# Mutations in a nanobody modelled against holo-[acyl-carrier-protein] synthase

Target, holo-[acyl-carrier-protein] synthase: MILGIGTDLIEIARIARSVERYGESFLHRVYTEEEIAYCQRKKKNAAESFAARFAAKEAGAKALGTGISRGVALTEFAVTREPSGRPVLQFHGRAAEIAKAMGIARVSLSLTHTKEMAMAVVIVEGE

Starting nanobody, numbered sequentially along the chain: QVQLQESGGGLVQAGGSLRLSCTTSGFTSISGLLSWFRQAPGEEREFVGAIIPFLESTDYADSVKGRFTISRDNAKNTFYLQMNSLKTEDTAVYYCAASRSFLAREPSEMDYWGQGTQVTVSS

Computed backbone of the complex, before any changes:
């Protein structure tokens, strides 16, 4: 049974503008160390990888029905990869507690982008 | 549905203080911005300040820096504008607003608005 769905669409250029405005600390506020390392290894494609993960975190929050007032940090929505290379979304901390309370058994993530925009879809399901 | 409601407006003498409150419901963006704007008679809405919770950052218009402070109460879904050392030129209708873009600063970039509360500063 689907318990929630979230989508988000973001301009890839917003990541660069955010670093310009708020400095490198923006990355550490949003991304885990593992995510930063992965995205930076993409070199000229780093911005789209960062943007896709930003979209995934916002989509994950929407799927849980949580907002900025609930003490949930963006790093609590972590994008990792299966051995096949498929991206997956994990919940940590407060986000994980919310997911457990909702009875979430499965999390599905899909990412896509154009040259200018990145998009994520998150579906959360119970048994 | 997103709803924003201001309260705390009123009449105050120059040099005085006033605290405005904005209660929020339904705003779920974890990377968004909560802001205050004001509009004096015959003028356009102007940015007063904003709080960006995920960056633990605030930003203020030059005209209010050092006098106004924005804060949040997570438990009450409420954010505040504390106005100190009020001047007659601070007289305006004050609006709270929210944007899904934490870079937003212009009225046209706000996704949601409150109804406004009147602040009058007498000399």
């Amino acid at each position: 049974m689907i318990l929630g769905i979230g989508t988000d669409l973001i301009e890839i250029a917003r990541i660069a503008r955010s670093v310009e405005r708020y400095g490198e600390s923006f990355l550490h506020r949003v991304y885990t160390e593992e995510e930063i390392a992965y995205c930076q290894r993409k070199k000229k494609n780093a911005a789209e990888s960062f943007a896709a993960r930003f979209a995934a975190k916002e989509a994950g929050a929407k799927a849980l029905g949580t907002g900025i007032s609930r003490g949930v940090a963006l790093t609590e929505f972590a994008v990792t990869r299966e051995p096949s290379g498929r991206p997956v979304l994990q919940f940590h901390g407060r986000a994980a507690e919310i997911a457990k309370a909702m009875g979430i058994a499965r999390v599905s993530l899909s990412l896509t982008h154009t040259k200018e925009m990145a998009m994520a879809v998150v579906i959360v399901e119970g048994e | 549905q997103v709803q924003l409601q201001e309260s705390g407006g009123g009449l105050v003498q120059a040099g005085g203080s006033l605290r405005l409150s904005c209660t929020t419901s339904g705003f779920t963006s974890i990377s968004g911005l909560l802001s205050w704007f004001r509009q004096a008679p015959g003028e356009e809405r102007e940015f007063v300040g904003a709080i960006i919770p995920f960056l633990e950052s605030t930003d203020y218009a030059d005209s209010v820096k050092g006098r106004f402070t924005i804060s949040r109460d997570n438990a009450k879904n409420t954010f505040y504008l504390q106005m100190n050392s009020l001047k007659t030129e601070d007289t305006a209708v004050y609006y709270c607003a929210a944007s899904r873009s934490f870079l937003a600063r212009e009225p046209s970039e706000m996704d949601y608005w409150g109804q406004g509360t009147q602040v009058t500063v007498s000399s």

All structures and outcomes described here were computed predictions, and none was confirmed by experiment.

## Round 1: p.Ser29Asn/p.Asp59Glu

The p.Ser29Asn/p.Asp59Glu variant was predicted to bind far worse than the starting design, which remained the baseline. In the nanobody's CDR1, Ser29 had hydrogen-bonded to target Glu58, while Asp59 in CDR2 had formed a salt bridge with target Arg21. The variant could not be placed reliably on the target. Both mutations kept a polar group but extended its reach, which may have spoiled the geometry at either site.

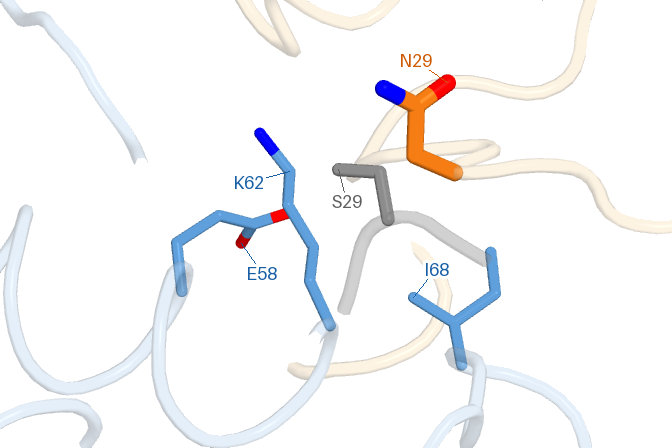
Binder p.Ser29Asn is laid onto the earlier pose, with the old side chain gray, the new one orange, and target Glu58, Lys62 and Ile68 blue. These views use one predicted model apiece and draw its polar contacts as dashes; only those that persist from model to model count as bonds in the text.

## Round 2: p.Ser29Ile/p.Phe54Val

Together, p.Ser29Ile/p.Phe54Val were predicted to impair binding and were dropped. Binder Ile29 lacked the hydroxyl that had bonded to target Glu58 and found no lasting partner. Binder Phe54 had rested against target Phe26, Val30 and Leu74, whereas valine only grazed Arg29 and Val30, probably being too short to cover this hydrophobic patch. The nanobody shifted, and new contacts, including a salt bridge from its Arg100 to target Asp8, did not make up the loss.

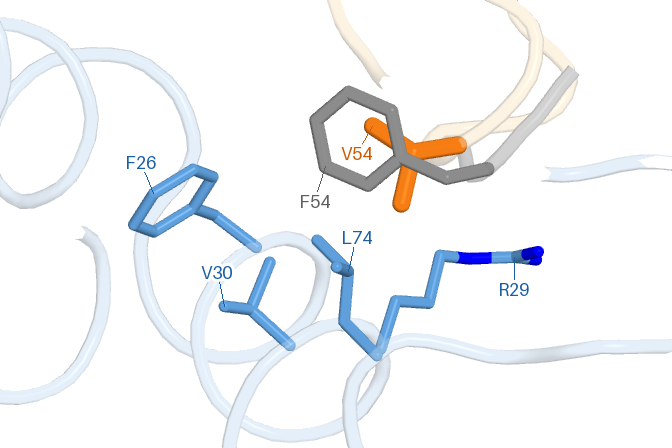
Binder p.Phe54Val is shown with target Phe26, Arg29, Val30 and Leu74.

## Round 3: p.Gly32Ile/p.Ser101Glu

With p.Gly32Ile/p.Ser101Glu, predicted binding was about the same, so the baseline stood. In CDR3, Ser101 had only brushed target Arg14, while glutamate formed salt bridges with both Arg14 and Arg17. However, binder Ile32 lost glycine's faint contact with target Ile68, and the bridge between binder Asp59 and target Arg21 disappeared. The gains and losses may have cancelled, or these contacts may each have been worth little.

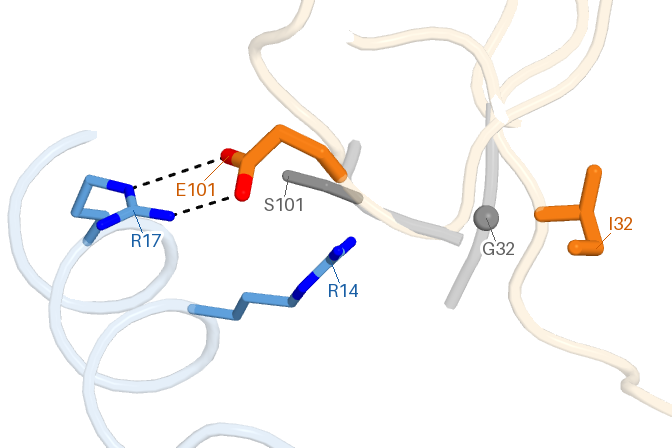
Binder p.Gly32Ile/p.Ser101Glu is shown with target Arg14 and Arg17, the old binder laid onto the new pose.

## Round 4: p.Glu56Asp/p.Arg100Glu

The pair p.Glu56Asp/p.Arg100Glu was predicted to improve binding and entered the baseline. Binder Asp56 preserved the packing and salt bridge that glutamate had made with target Arg29. Binder Arg100 had lain at the edge of target Arg14, whereas Glu100 paired with target Lys62, although it also approached the like-charged Asp8. Reversing the charge near two basic residues plausibly helped, but neither mutation was tested alone.

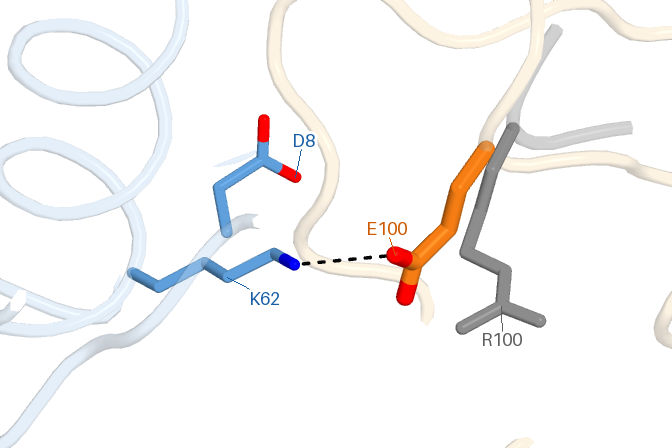
Binder p.Arg100Glu is shown with target Asp8 and Lys62.

## Round 5: p.Ile52Tyr

The single mutation p.Ile52Tyr was predicted to impair binding severely and was discarded. Ile52 in CDR2 had packed against target Tyr22, and with tyrosine in its place no dependable binding arrangement emerged. The likely explanation was steric: a space suited to a compact aliphatic side chain could not take a long, rigid ring.

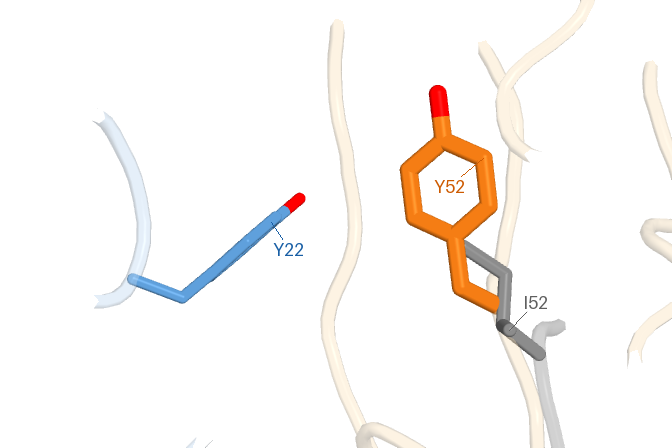
Binder p.Ile52Tyr is shown with target Tyr22.

## Round 6: p.Ser108Gly

Predicted binding was essentially unchanged by p.Ser108Gly, which was not retained. Neither serine nor glycine at this CDR3 position made a persistent contact with the target, so removing the side chain apparently cost the interface nothing.

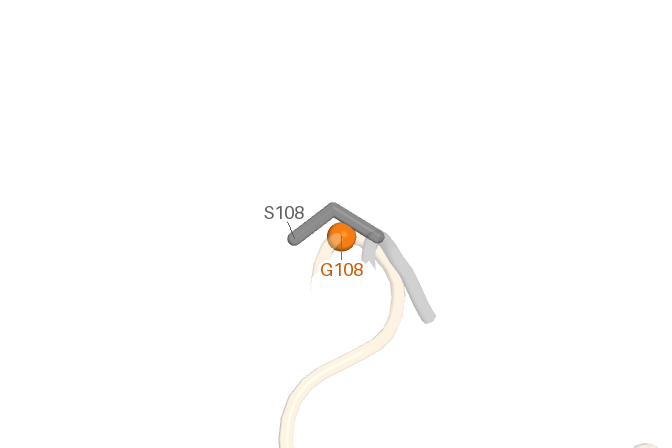
Binder p.Ser108Gly is shown with no target residue near enough to be drawn.

## Round 7: p.Ser101Ala/p.Arg105Asp

A nanobody carrying p.Ser101Ala/p.Arg105Asp was predicted to bind far worse, and the baseline was kept. Binder Ser101 had made only marginal contact with target Arg14. Binder Arg105 had hydrogen-bonded to target Tyr22 while lying close to the positive Arg21. An aspartate might have seemed a better neighbour for that arginine, yet the variant had no well-defined position on the target. Losing the long side chain and its bond to Tyr22 may have outweighed any relief of repulsion, though the alanine could also have contributed.

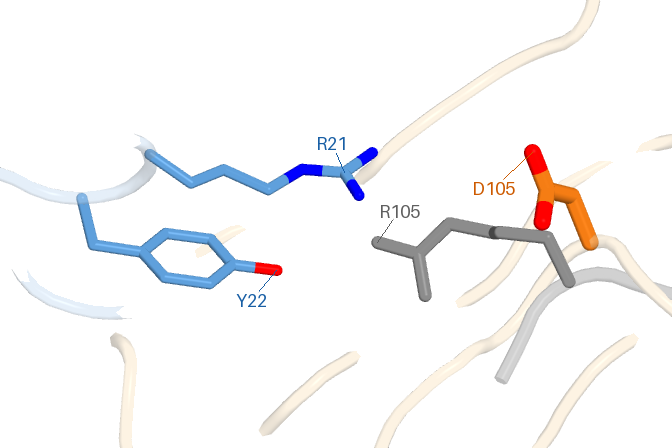
Binder p.Arg105Asp is laid onto the earlier pose beside target Arg21 and Tyr22.

## Round 8: p.Ser31Asp/p.Ser101Pro

The combination p.Ser31Asp/p.Ser101Pro was predicted to impair binding greatly and was set aside. Binder Ser31 had packed against target Phe54 and made both backbone and side-chain hydrogen bonds with Glu58. No trustworthy complex was obtained for the variant. Aspartate would have brought a negative charge up to Glu58, while proline at binder position 101, near target Arg14, could have distorted CDR3. Either might have been enough.

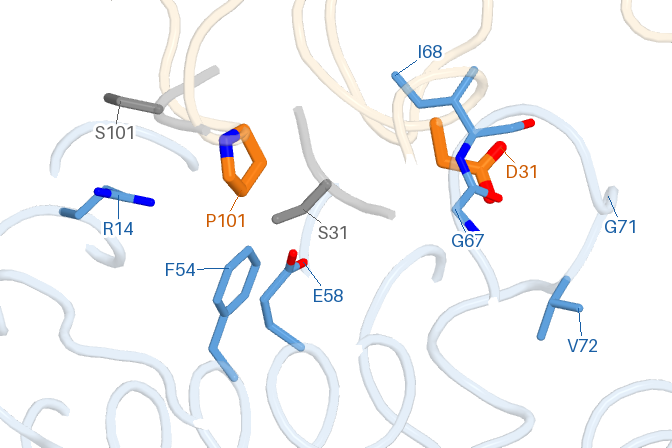
Binder p.Ser31Asp/p.Ser101Pro is laid onto the earlier pose among target residues including Arg14, Phe54, Glu58 and Ile68.

## Round 9: p.Ser57Ile

The p.Ser57Ile variant was predicted to bind about as well as the baseline and did not replace it. Ser57 in CDR2 had scarcely reached target Tyr22, whereas isoleucine packed against it. A hydrophobic side chain suited this aromatic neighbour, but the added contact brought no clear benefit by itself.

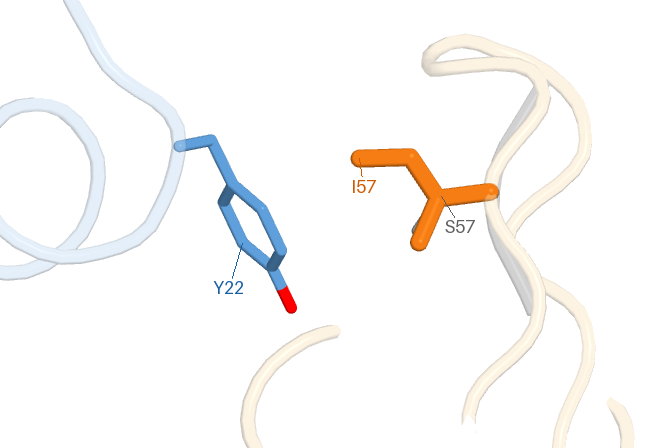
Binder p.Ser57Ile is shown with target Tyr22.

## Round 10: p.Ile30Phe/p.Pro53Tyr

With p.Ile30Phe/p.Pro53Tyr, the nanobody was predicted to bind much worse, and neither mutation was kept. Binder Ile30 had nestled among target Glu58, Ala61, Val72 and Leu74, with a backbone hydrogen bond to Glu58, and binder Pro53 had lain against target Ile68. The variant's placement was too uncertain to read contacts from. Adding aromatic bulk probably overfilled one or both of these closely packed sites.

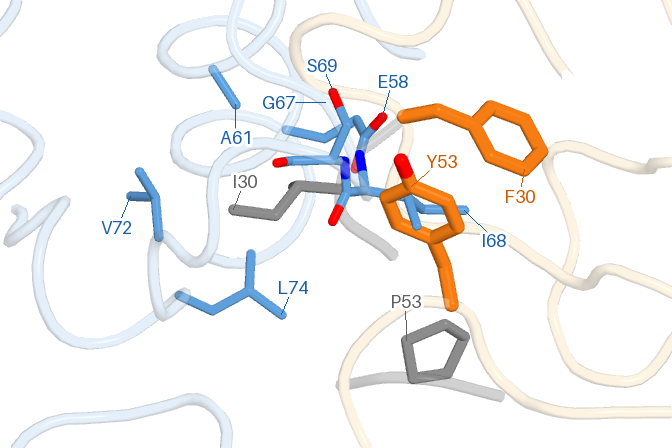
Binder p.Ile30Phe/p.Pro53Tyr is laid onto the earlier pose with target residues including Glu58, Ala61, Ile68, Val72 and Leu74.

## Round 11: p.Thr28Ile/p.Ser57Ile

The p.Thr28Ile/p.Ser57Ile variant was predicted to bind better and became the baseline. Binder Thr28 had skimmed target Glu58, Lys62 and the loop from Gly65 to Gly67. Ile28 instead packed against target Ile68 and joined it through a hydrogen bond between the two backbones. Binder Phe27 settled onto target Lys62, Gly65 and Thr66, while binder Ile30 and Ser31 gave up their backbone hydrogen bonds to Glu58.

Binder Ile57 again lay against target Tyr22. Because that mutation alone had been neutral on the same baseline, the gain appeared to require Ile28, perhaps through a closer fit of CDR1 along the target loop. Cooperation between the two mutations remained possible.

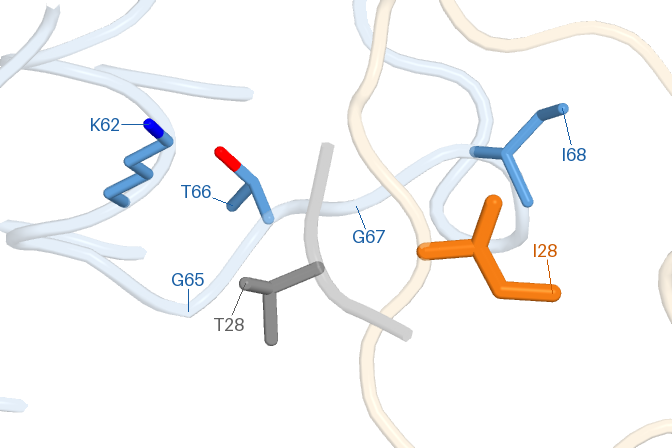
Binder p.Thr28Ile is shown with target Lys62, Gly65, Thr66, Gly67 and Ile68.

## Round 12: p.Ile30Tyr/p.Phe54Ile

The mutations p.Ile30Tyr/p.Phe54Ile were predicted to impair binding sharply, leaving the baseline in place. Binder Ile30 had contacted target Ala61, Gly67, Val72 and Leu74. Binder Phe54 had covered target Phe26, Val30 and Leu74 and made a backbone hydrogen bond to Arg29. The variant found no convincing fit. Tyrosine may have been too large for the first site and isoleucine too small for the second, consistent with rounds 10 and 2, although none of these mutations was isolated.

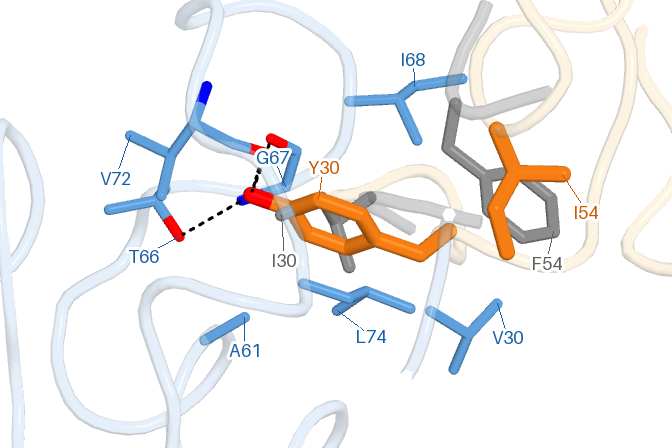
Binder p.Ile30Tyr/p.Phe54Ile is shown with target residues including Val30, Ala61, Val72 and Leu74.

## Round 13: p.Gly32Ala

On its own, p.Gly32Ala was predicted to improve binding, and it was carried forward. The contacts did not explain the gain: alanine, like glycine, only grazed target Ile68, and binder Ile30 lost its packing against target Ala61. Alanine may have steadied the CDR1 backbone without the bulk of the isoleucine tried in round 3.

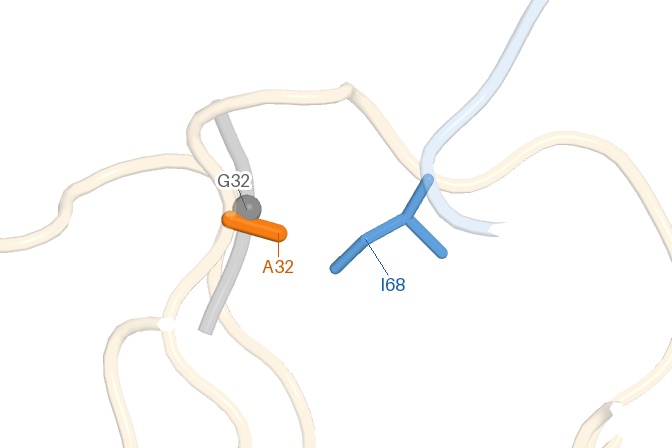
Binder p.Gly32Ala is shown with target Ile68.

## Round 14: p.Pro53Leu/p.Leu103Thr

The p.Pro53Leu/p.Leu103Thr variant was predicted to bind worse and was not adopted. Binder Leu53 still met target Ile68, as proline had. In CDR3, Leu103 had rested on target Arg21 and Tyr22, whereas the smaller, more polar threonine lay against Arg14. Some contacts formed elsewhere, but binder Ile52, Asp59 and Asn77 lost theirs with target Tyr22, Arg21 and Ser69, respectively. Thinner packing around Tyr22 was a plausible cause, as was a change in CDR2 shape without its proline.

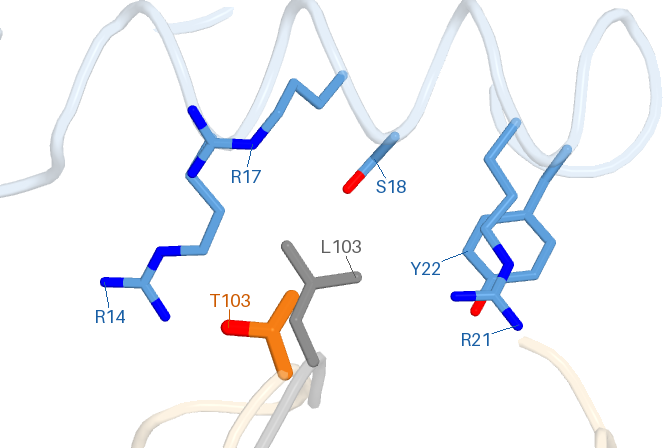
Binder p.Leu103Thr is shown with target Arg14, Arg17, Ser18, Arg21 and Tyr22.

## Round 15: p.Leu55Phe/p.Ser101Arg

Introducing p.Leu55Phe/p.Ser101Arg was predicted to impair binding severely, so the baseline stayed. Binder Phe55 kept leucine's contacts with target Tyr22, Phe26 and Arg29, adding Ser25 and a backbone hydrogen bond to Arg29. Binder Arg101 formed a salt bridge with target Glu11 but pressed against the like-charged Arg14, which serine had hardly touched. Repulsion there, or disturbed packing such as the lost contact between binder Ile52 and target Tyr22, may have outweighed the new interactions.

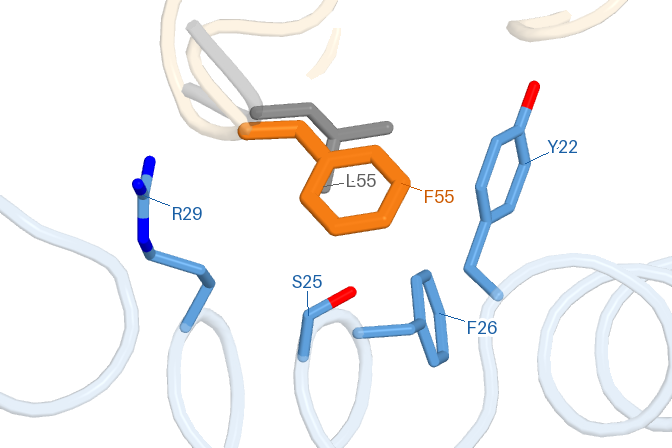
Binder p.Leu55Phe is shown with target Tyr22, Ser25, Phe26 and Arg29.

## Round 16: p.Asp59Leu

The mutation p.Asp59Leu made no appreciable difference to predicted binding and was not kept. It removed the salt bridge to target Arg21, and leucine made no stable contact in return, although binder Leu103 gained a backbone hydrogen bond to that arginine. The bridge therefore seemed dispensable. This cast more suspicion on p.Ser29Asn in round 1, without clearing the glutamate that had accompanied it.

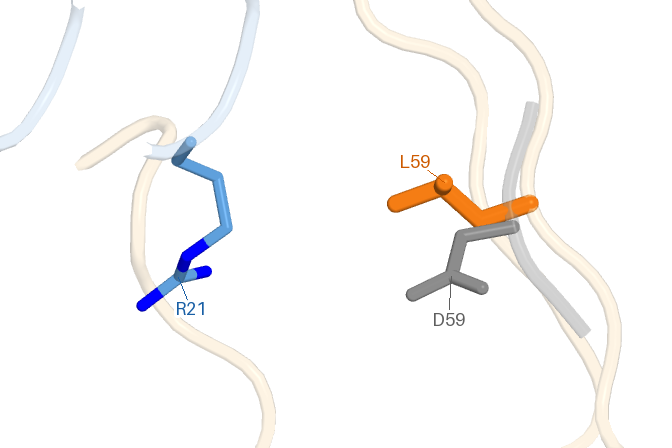
Binder p.Asp59Leu is shown with target Arg21.

## Round 17: p.Ser29Phe/p.Ile52Pro

The p.Ser29Phe/p.Ile52Pro variant was predicted to bind far worse and was discarded. Binder Ser29 had hydrogen-bonded to target Glu58, and binder Ile52 had packed against target Tyr22. Without them, the nanobody took up no reliable orientation. Phenylalanine could not replace the hydroxyl, and proline may have bent CDR2 or reduced its packing. Both positions had featured in earlier losses, so either could have been responsible.

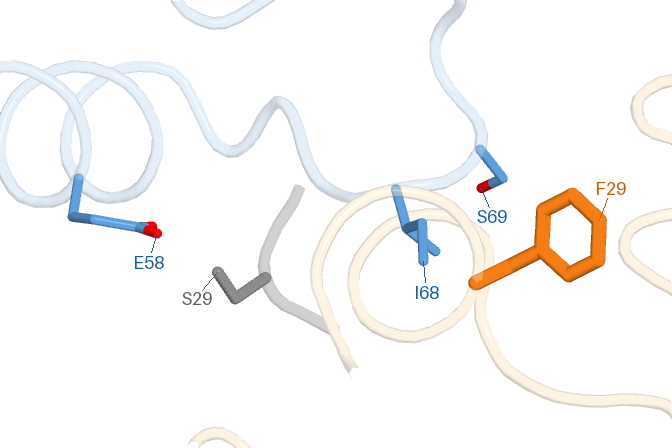
Binder p.Ser29Phe is laid onto the earlier pose beside target Glu58, Ile68 and Ser69.

## Round 18: p.Asp56Gln

With p.Asp56Gln, the nanobody was predicted to bind about equally well, and aspartate stayed in the baseline. The salt bridge from binder Asp56 to target Arg29 gave way to a hydrogen bond and packing with the same residue. A neutral polar partner apparently served this arginine as well as a charged one.

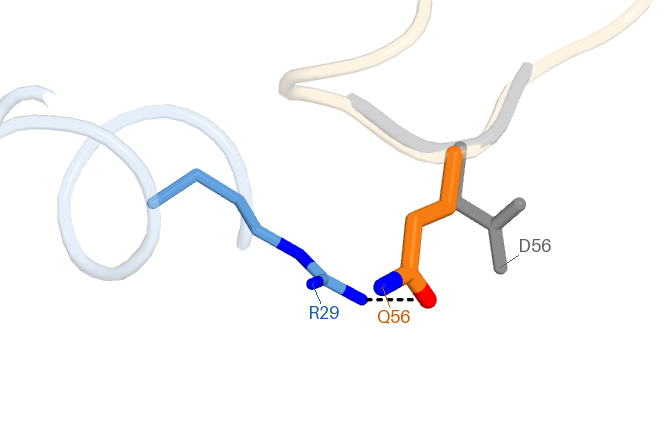
Binder p.Asp56Gln is shown with target Arg29.

## The final design: p.Thr28Ile/p.Gly32Ala/p.Glu56Asp/p.Ser57Ile/p.Arg100Glu

The best design combined the mutations from rounds 4, 11 and 13. It was predicted to bind far better than the starting nanobody, and its interface was modelled with confidence.

Final sequence: QVQLQESGGGLVQAGGSLRLSCTTSGFISISALLSWFRQAPGEEREFVGAIIPFLDITDYADSVKGRFTISRDNAKNTFYLQMNSLKTEDTAVYYCAASESFLAREPSEMDYWGQGTQVTVSS

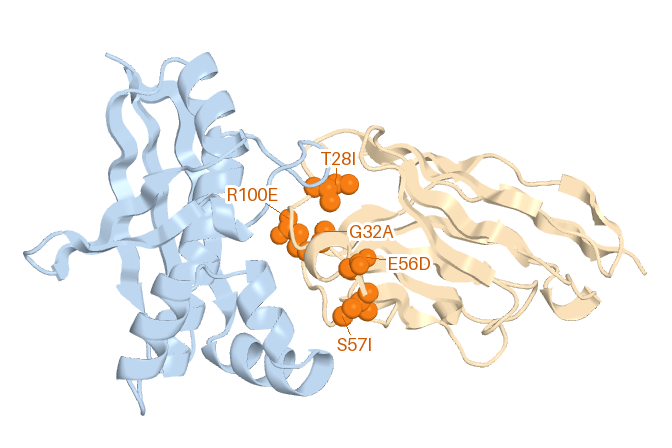
The whole final complex is shown with the target pale blue, the binder pale orange, and the side chains that differ from the start as orange spheres.

## What the predictions favored against this target

In CDR1, the predictions favored hydrophobic side chains along the target's loop: binder Phe27 over target Gly65 to Gly67, Ile28 against Ile68 with a backbone hydrogen bond, and Ile30 against Val72 and Leu74. Small hydroxyl groups at binder Ser29 and Ser31 served target Glu58, and alanine was preferred to glycine at binder position 32.

In CDR2, the favored design kept Pro53 on target Ile68 and the aromatic Phe54 on target Phe26, Val30 and Leu74. The binder's aliphatic Ile52, Leu55, Ile57 and Leu103 gathered around target Tyr22, joined by its Phe102 and a hydrogen bond from its Arg105.

Salt bridges were a weaker guide. Binder position 56 accepted an acid or an amide, and position 59 tolerated losing its charge. Binder Glu100 arrived in a favorable pair, but its bridge to target Lys62 was not among the final contacts.

The clearest thing to avoid was tyrosine at binder position 52. On evidence from paired mutations only, the predictions also disfavored larger residues at binder position 29, aromatic rings at 30, acids at 31 or 105, smaller branched residues at 54, and arginine at 101 combined with phenylalanine at 55. Overall, they favored preserving the size and shape of the central side chains while refining the positions beside them.